Antibody replacements against a Diabrotica balteata saposin B-type protein

The surface this antibody Fv covers is largely helical, with hydrophobic side chains lying among exposed acidic ones. It belongs to a saposin B-type domain-containing protein from Diabrotica balteata.

Target sequence: MKTTLFLAVLACVGLTVYGQKNDFFCDTCVSFATAIQNFVKEEIPLDQVEKDAQALCDLLPGDLKTFCEKDLLPEVEKIYNAVSSTSPQEICQDLELC

Starting Fv: VH: EVQLQESGPSLVKPSQTLSLTCSVTGDSITSGYWSWIRKFPGNKLEYMGYILTSGRAIYHPSLKSRISITRDTSKNQHYLQLSSVTTEDTATYYCANAKLDYWGEGTLVTVSA VL: DIVLTQSPATLSVTPGDSVSLSCRASQSVGFFLHWYQQKSHESPRLLIKYISELQSGIPSRFSGSGSGTDFTLSINSVETEDFGMYFCQQGLQFPFTFGGGTKLEIK

Predicted complex (target, then binder):
């Protein structure tokens, strides 16, 4: 596994991020998409999901909240339309976050 | 800082509705996300649901048909209602923020004939 | 639902011992794994967020580690105030779930 070498490079530049493709961003995307999938299963309409999605970001710490607001919130409609046929993991791969 | 306190009856009869109040001080309930958790005999914890700043609540799927979490912003309180209770709903009920870093003291509710 | 399995159910130790408590998830929870302490007649107290982030006011003898599905809470040199229940909790997927707990008790 090459992950160890990548982590060592990040430590040398003073970053605390671990793993390739920012594993924390991937996990955050999966959590976000899973929440949207549950809203779709409950038949919550898109316009209400767009209002509620900010709450998903507000529960996240610091940089992950900012990432959620800048990179996930704009994708709510895309995720909403995809979750009935595509898994949250796959959606986040398609968004290039995993 | 933020403080939460549960109140309500300690004894509820089967088939009735359990109703609890959480009073919040030190923050406005409209600026946070608030939750209910219960602890069964035997130390099993269950995250029952939480309320969003919009006032809409998100519920544990197993409780969805009989749970309601609401709020009154003028009183800075949020509420739990659980209908059609059985003895299996006997638990200590906690209110908390959704992130679970602030908890109320908890209140034991016994469901008994 | 994601099931969290804690082991052992009970851990009997002498103050001064170092211990590790295990939490295993039925599927990956990423870094969304948190630890709580609950002493008798008290509410749960958050110890560690996101696998290893020690919360303010928590003694440095507590630490967390792990990844994916396997997580550990470690207590270096247990003190008498540490006895009680310990719970892990996942925050990745609603409903958020707790482990069954580990009771840390005096030997």
């Amino acid at each position: 596994m090459k992950t160890t070498l990548f982590l060592a490079v990040l430590a040398c530049v003073g970053l605390t991020v671990y793993g390739q493709k920012n594993d924390f961003f991937c996990d955050t995307c999966v959590s976000f998409a899973t929440a949207i999938q549950n809203f779709v299963k409950e038949e919550i309409p898109l316009d209400q999901v767009e209002k509620d999605a900010q709450a998903l970001c507000d529960l996240l710490p610091g940089d992950l909240k900012t990432f959620c607001e800048k990179d996930l919130l704009p994708e709510v409609e895309k995720i909403y339309n995809a979750v009935s046929s595509t898994s949250p993991q796959e959606i986040c791969q398609d968004l290039e976050l995993c | 800082e933020v403080q939460l306190q549960e109140s309500g009856p300690s004894l509820v009869k089967p088939s009735q509705t359990l109703s609890l109040t959480c009073s919040v001080t030190g923050d406005s309930i409209t600026s946070g996300y608030w939750s209910w958790i219960r602890k069964f005999p035997g130390n099993k914890l269950e995250y029952m649901g939480y309320i969003l700043t919009s006032g809409r609540a998100i519920y544990h799927p197993s409780l969805k048909s009989r749970i309601s979490i609401t709020r009154d912003t003028s009183k800075n309180q949020h509420y739990l209602q659980l209908s059609s209770v059985t003895t299996e709903d006997t638990a200590t009920y906690y209110c908390a923020n959704a992130k679970l870093d602030y908890w109320g003291e908890g209140t034991l509710v016994t469901v008994s004939a | 639902d994601i099931v969290l399995t804690q082991s052992p159910a009970t851990l009997s130790v002498t103050p001064g011992d170092s211990v590790s408590l295990s939490c295993r998830a039925s599927q990956s929870v990423g870094f969304f794994l948190h630890w709580y302490q609950q002493k008798s007649h008290e509410s749960p107290r958050l110890l560690i967020k996101y696998i290893s982030e020690l919360q303010s006011g928590i003694p440095s003898r507590f630490s967390g580690s792990g990844s994916g599905t396997d997580f550990t809470l470690s207590i270096n040199s247990v003190e008498t105030e540490d006895f009680g229940m310990y719970f892990c909790q996942q925050g990745l997927q609603f409903p958020f779930t707790f482990g069954g707990g580990t009771k840390l008790e005096i030997k």

The light chain covers the target from F24 to T34 and reaches L60, P61 and L64. The heavy chain takes the stretch between, from F39 to L59, including the acids E42, D52 and D58. Numbering is sequential along each chain rather than by an antibody scheme, and residues not marked heavy or light are the target's.

All structures and binding effects here are computed, with nothing measured. Each mutant is made from, and compared with, the best design so far, called the template.

1. The heavy Y33→F/Y50→F/I58→V/light Y50→E mutant shows far poorer predicted binding. In the template, heavy Y33 lies against A55, D58 and L59 and hydrogen-bonds to D58, while heavy Y50 grazes L56 and L59. Heavy I58 meets F39, and light Y50 rests on P61. The mutant has no reliable docking, so the loss cannot be pinned on one replacement.

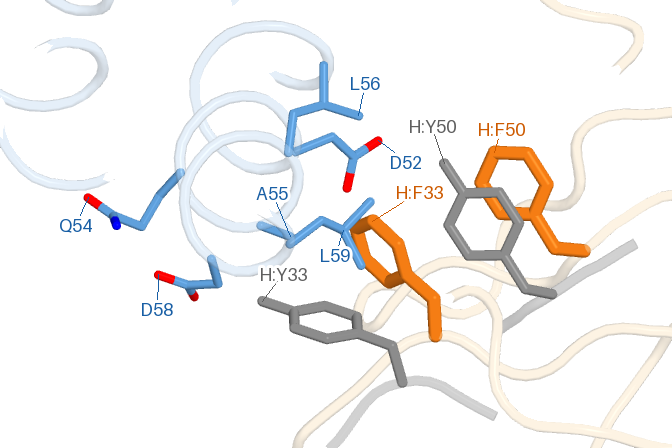
Heavy Y33→F/Y50→F near target A55, L56, D58 and L59, with old side chains gray, new ones orange and target residues blue. The close-ups each come from a single predicted structure, whose polar contacts are dashed; the text follows the consensus of the predictions, so the two can differ.

2. Set against the template, heavy L52→V/S54→I/I58→K/light F32→S is a much weaker binder in the model. Its placement is uncertain. Serine cannot fill the space light F32 occupies against D27, T28, S31 and L60, and lysine brings charge to the heavy I58 contact with F39. Either could hurt, as could the two replacements near D52.

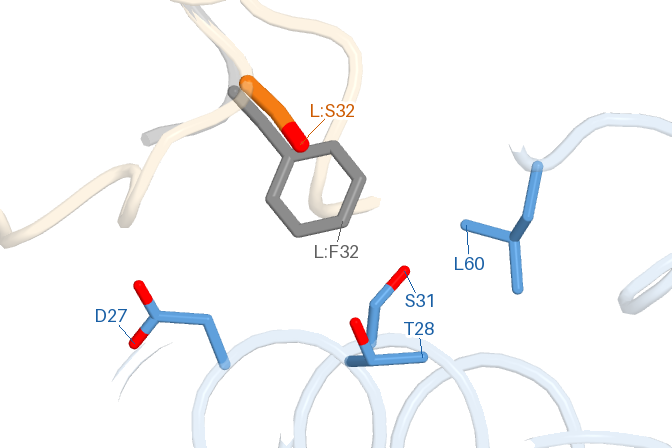
Light F32→S by target D27, T28, S31 and L60, with the mutant laid onto the template's pose.

3. For heavy S54→A, the predicted strength of binding shrinks. This CDR-H2 serine only brushes Q48 and D52, yet without it the complex is no longer well defined. Such light contact does not explain the result, though the hydroxyl may be useful beside these polar residues.

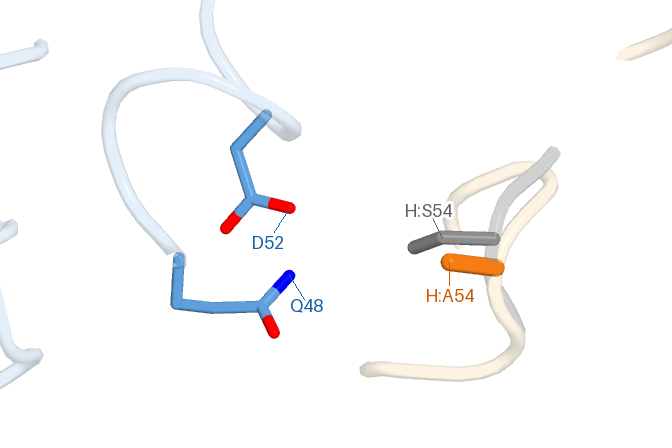
Heavy S54→A beside target Q48 and D52.

4. Light F31→Y/F32→Y greatly weakens modelled binding. Light F31 sits against F24, D27 and L64, with a backbone hydrogen bond to D27, and light F32 adjoins it in CDR-L1. One of the added hydroxyls may lack room or a partner, but with no dependable pose we cannot say which.

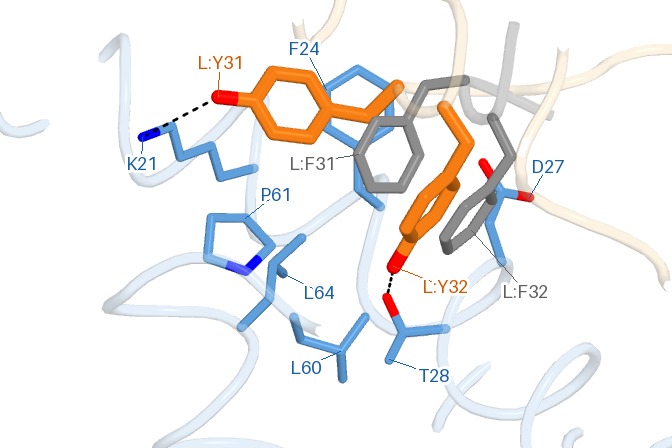
Light F31→Y/F32→Y among target F24, D27, T28, L60 and L64.

5. In this binder, heavy I58→R/light F31→L/L92→D/Q93→E sharply reduces predicted binding. Light L92 and Q93 of CDR-L3 normally meet S31 and T34; the mutant finds no settled position. Two new carboxylates approaching an acidic target are plausible culprits, but a ring is also lost beside F24 and a charge added beside F39.

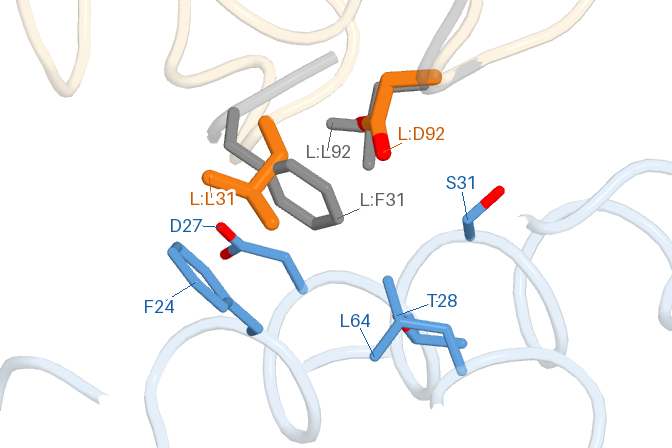
Light L92→D/F31→L near target F24, D27 and S31, with the mutant superposed on the template's pose.

6. After light F31→A, the computed affinity is lower. No convincing complex emerges. Alanine keeps the backbone group that bonds to D27 but cannot span F24 and L64, which suggests that the side chain's bulk matters.

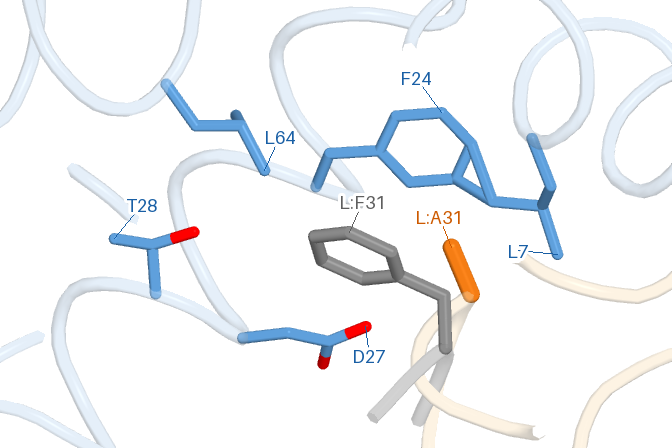
Light F31→A facing target F24, D27 and L64.

7. The heavy K99→R/light F31→T mutant shows much poorer predicted binding. Arginine keeps the charge but changes the shape of the CDR-H3 residue lying against L59. Threonine removes the light F31 ring, as alanine did, and may be the larger problem, although the pose is too uncertain to check.

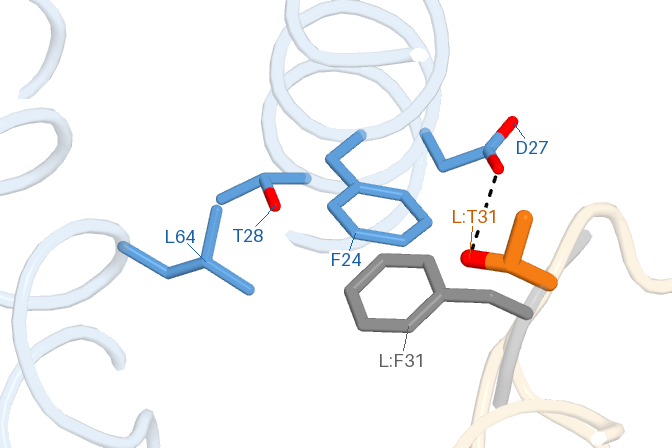
Light F31→T next to target F24, D27, T28 and L64.

8. Compared with the template, heavy R56→Y is a stronger binder in the model. The arginine touches Q48 and forms a salt bridge with D52. Tyrosine gives up that bridge, keeps Q48 and spreads onto the loop residues I44 and P45, whose nonpolar surface probably suits a ring. Heavy L52 now reaches F39, and heavy Y33 leaves D58 and L59 for L56 and a hydrogen bond to the D52 backbone. This becomes the template.

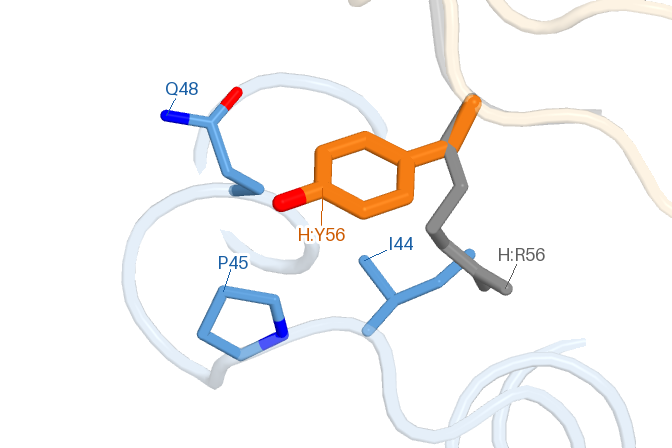
Heavy R56→Y against target I44, P45 and Q48, with the old binder laid onto the new pose.

9. With heavy Y33→D/Y50→E/A98→S/light G30→I, the expected strength of binding shrinks drastically. Heavy Y50, heavy A98 and light G30 only skim F39, L59 and D27, respectively, whereas heavy Y33 is well seated on A55 and L56. The mutant cannot be placed reliably, perhaps because two acids replace rings on hydrophobic ground near D52.

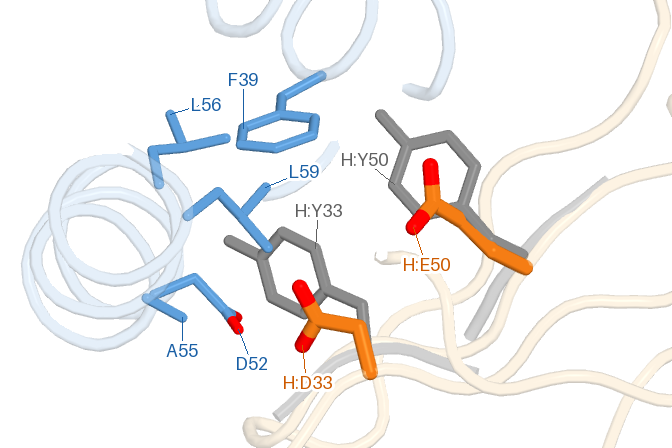
Heavy Y33→D/Y50→E near target F39, D52, A55 and L56, with the mutant overlaid on the template's pose.

10. Light F31→N/L92→H severely weakens predicted binding. Both swap hydrophobic side chains for polar ones, the first at F24 and L64 and the second at S31. No clear docking remains. The result fits a need for bulk at light 31, though the histidine may contribute.

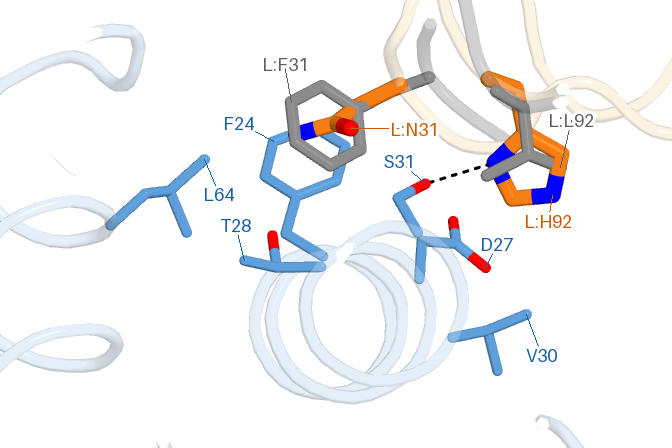
Light F31→N/L92→H near target F24, D27, S31 and L64.

11. In this binder, heavy G32→D reduces computed binding by a wide margin. The CDR-H1 glycine has no persistent target contact. Aspartate just reaches L59, and heavy Y33 regains its contact there. These small changes do not account for the loss; the loop may need glycine's flexibility, or the charge may be unwelcome.

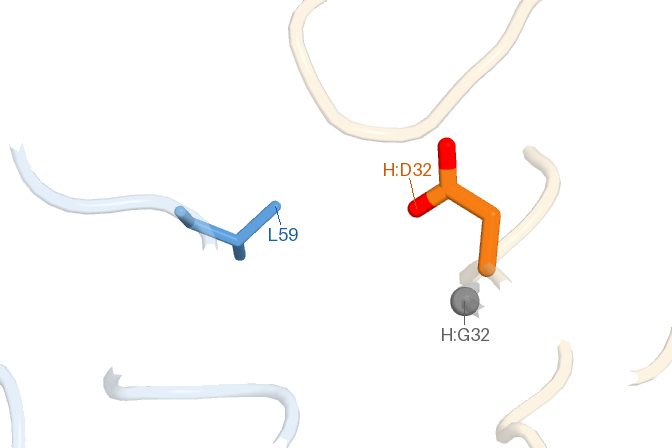
Heavy G32→D beside target L59.

12. After heavy L52→N, the predicted affinity is far lower. The leucine lies against both F39 and D52, and the mutant has no trustworthy pose. Asparagine is similar in size, so its amide may simply be a poor partner for the F39 ring.

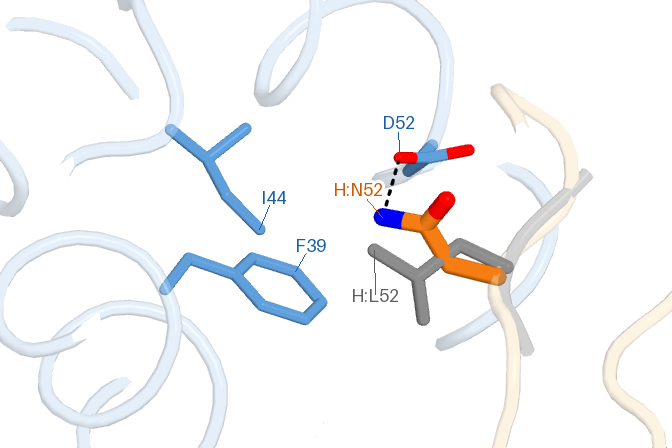
Heavy L52→N near target F39, I44 and D52.

13. The heavy Y50→R/A98→L mutant shows far poorer modelled binding. The original residues make only glancing contact with F39 and L59. Arginine could bury a charge and leucine could crowd the base of CDR-H3, but the docking is too doubtful to decide.

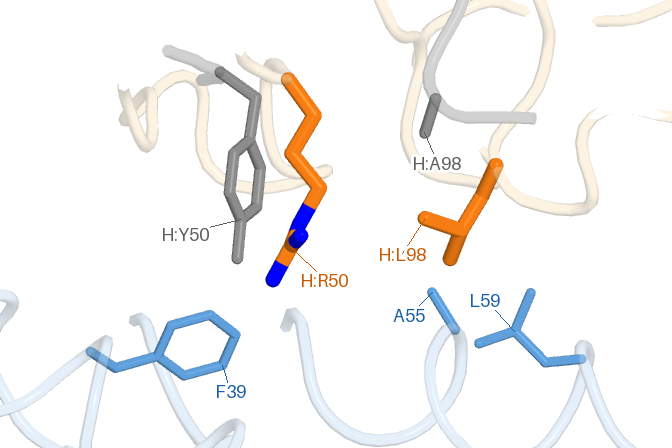
Heavy A98→L/Y50→R near target F39, A55 and L59.

14. Relative to the template, heavy L52→D/T53→D/S54→D/light Q93→L is predicted to be a much weaker binder. In the template, heavy T53 and S54 hold D52 through both backbone and side-chain hydrogen bonds. Three aspartates around that carboxylate should repel it, which may be why no stable pose appears. The effect of the leucine at T34 cannot be separated.

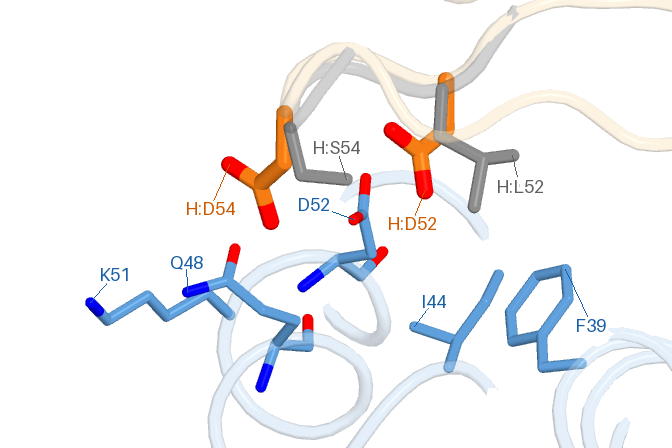
Heavy L52→D/S54→D around target F39, Q48 and D52, with the mutant set onto the template's pose.

15. For heavy Y33→F/light L92→F, the predicted strength of binding grows markedly. Heavy F33 loses the hydrogen bond to the D52 backbone but packs against D52, A55 and L56. Light F92 extends leucine's S31 contact to D27 and V30 and makes a backbone hydrogen bond to S31, while light F31 loses its bond to D27. Broader packing seems to outweigh the lost bonds, though neither replacement earns the credit alone. Both enter the template, so heavy Y33→F, also present in mutant 1, is tolerable in this setting.

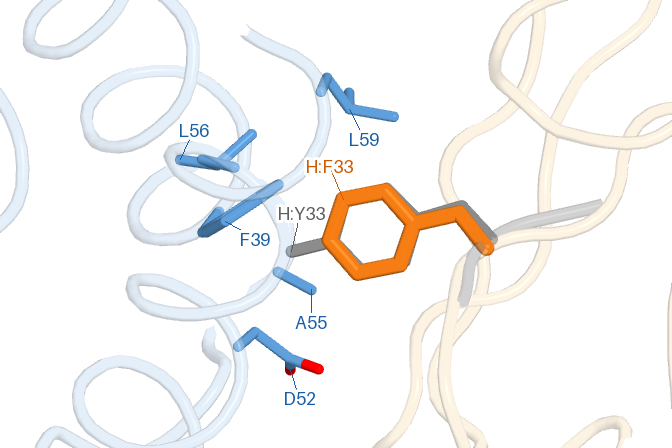
Heavy Y33→F among target F39, D52, A55 and L56.

16. Heavy L52→T/T53→V/light F31→Y/Q55→N improves predicted binding. Heavy T52 keeps F39 and D52 and adds a hydrogen bond to D52; unlike asparagine, it offers a methyl alongside its polar group. Heavy V53 loses a side-chain bond to D52, keeps the backbone one and meets K51. Heavy F33 and Y50 now pack against F39.

Light Y31 retains the ring's contacts and hydrogen-bonds to T28, while light 55 has no regular contact before or after. All four are carried forward, their shares unknown. Light F31→Y working here casts suspicion on light F32→Y in mutant 4, although the template differs.

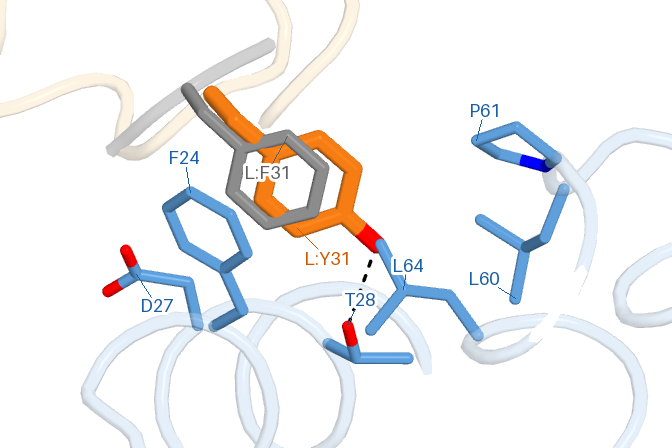
Light F31→Y against target F24, D27, T28 and L64.

17. In this binder, heavy I58→R/light Y50→W strongly reduces expected binding. Heavy I58 spans N38, F39 and E42; arginine keeps only N38, adding a hydrogen bond. Tryptophan covers L60 and P61 but loses tyrosine's bond to the L59 backbone. Light Y31 gains P61, yet heavy F33 and Y50 leave F39, and heavy Y56 leaves P45. Uncovering F39 is a likely cost, whichever replacement drives it.

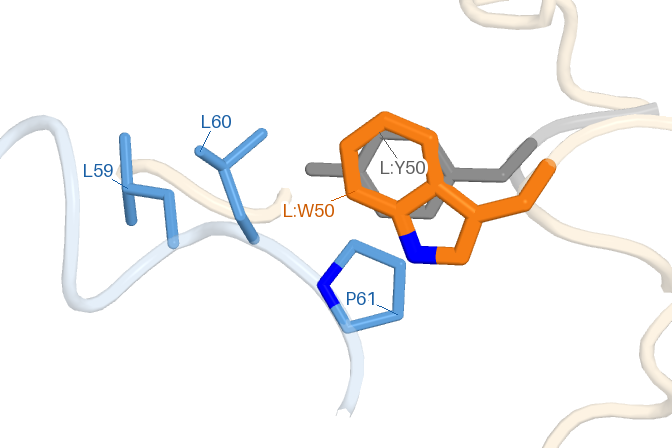
Light Y50→W by target L59, L60 and P61.

The best design overall is mutant 16, carrying heavy Y33→F/L52→T/T53→V/R56→Y and light F31→Y/Q55→N/L92→F. Its interface is modelled with confidence, and it is predicted to bind far better than the start.

Final Fv: VH: EVQLQESGPSLVKPSQTLSLTCSVTGDSITSGFWSWIRKFPGNKLEYMGYITVSGYAIYHPSLKSRISITRDTSKNQHYLQLSSVTTEDTATYYCANAKLDYWGEGTLVTVSA VL: DIVLTQSPATLSVTPGDSVSLSCRASQSVGYFLHWYQQKSHESPRLLIKYISELNSGIPSRFSGSGSGTDFTLSINSVETEDFGMYFCQQGFQFPFTFGGGTKLEIK

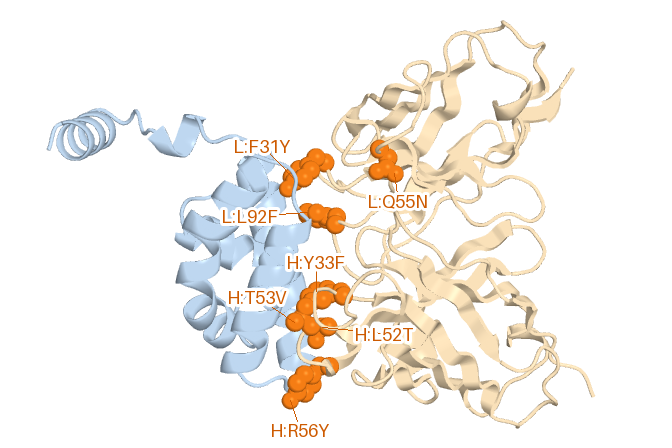
The whole final complex, with the target pale blue, the binder pale orange and side chains that differ from the start as orange spheres.

The predictions favor aromatic cover for this target's hydrophobic patches: heavy F33 on A55 and L56, heavy Y56 on I44 and P45, and light Y31, F32 and F92 along the helix from F24 to S31. F39 is best enclosed by uncharged side chains at heavy 33, 50, 52 and 58.

At D52 they favor small neutral hydrogen-bond donors, namely heavy T52, heavy S54 and the heavy V53 backbone, and the original salt bridge is dispensable. Around the edges, the best design keeps heavy K64 paired with E42, heavy A98 and K99 on L59, and light Y50 on P61.

They disfavor small side chains at light 31, alanine at heavy 54, asparagine at heavy 52 and aspartate at heavy 32. Added acids near D27 or D52 and charges facing F39 also look best avoided, though that evidence comes from combined replacements.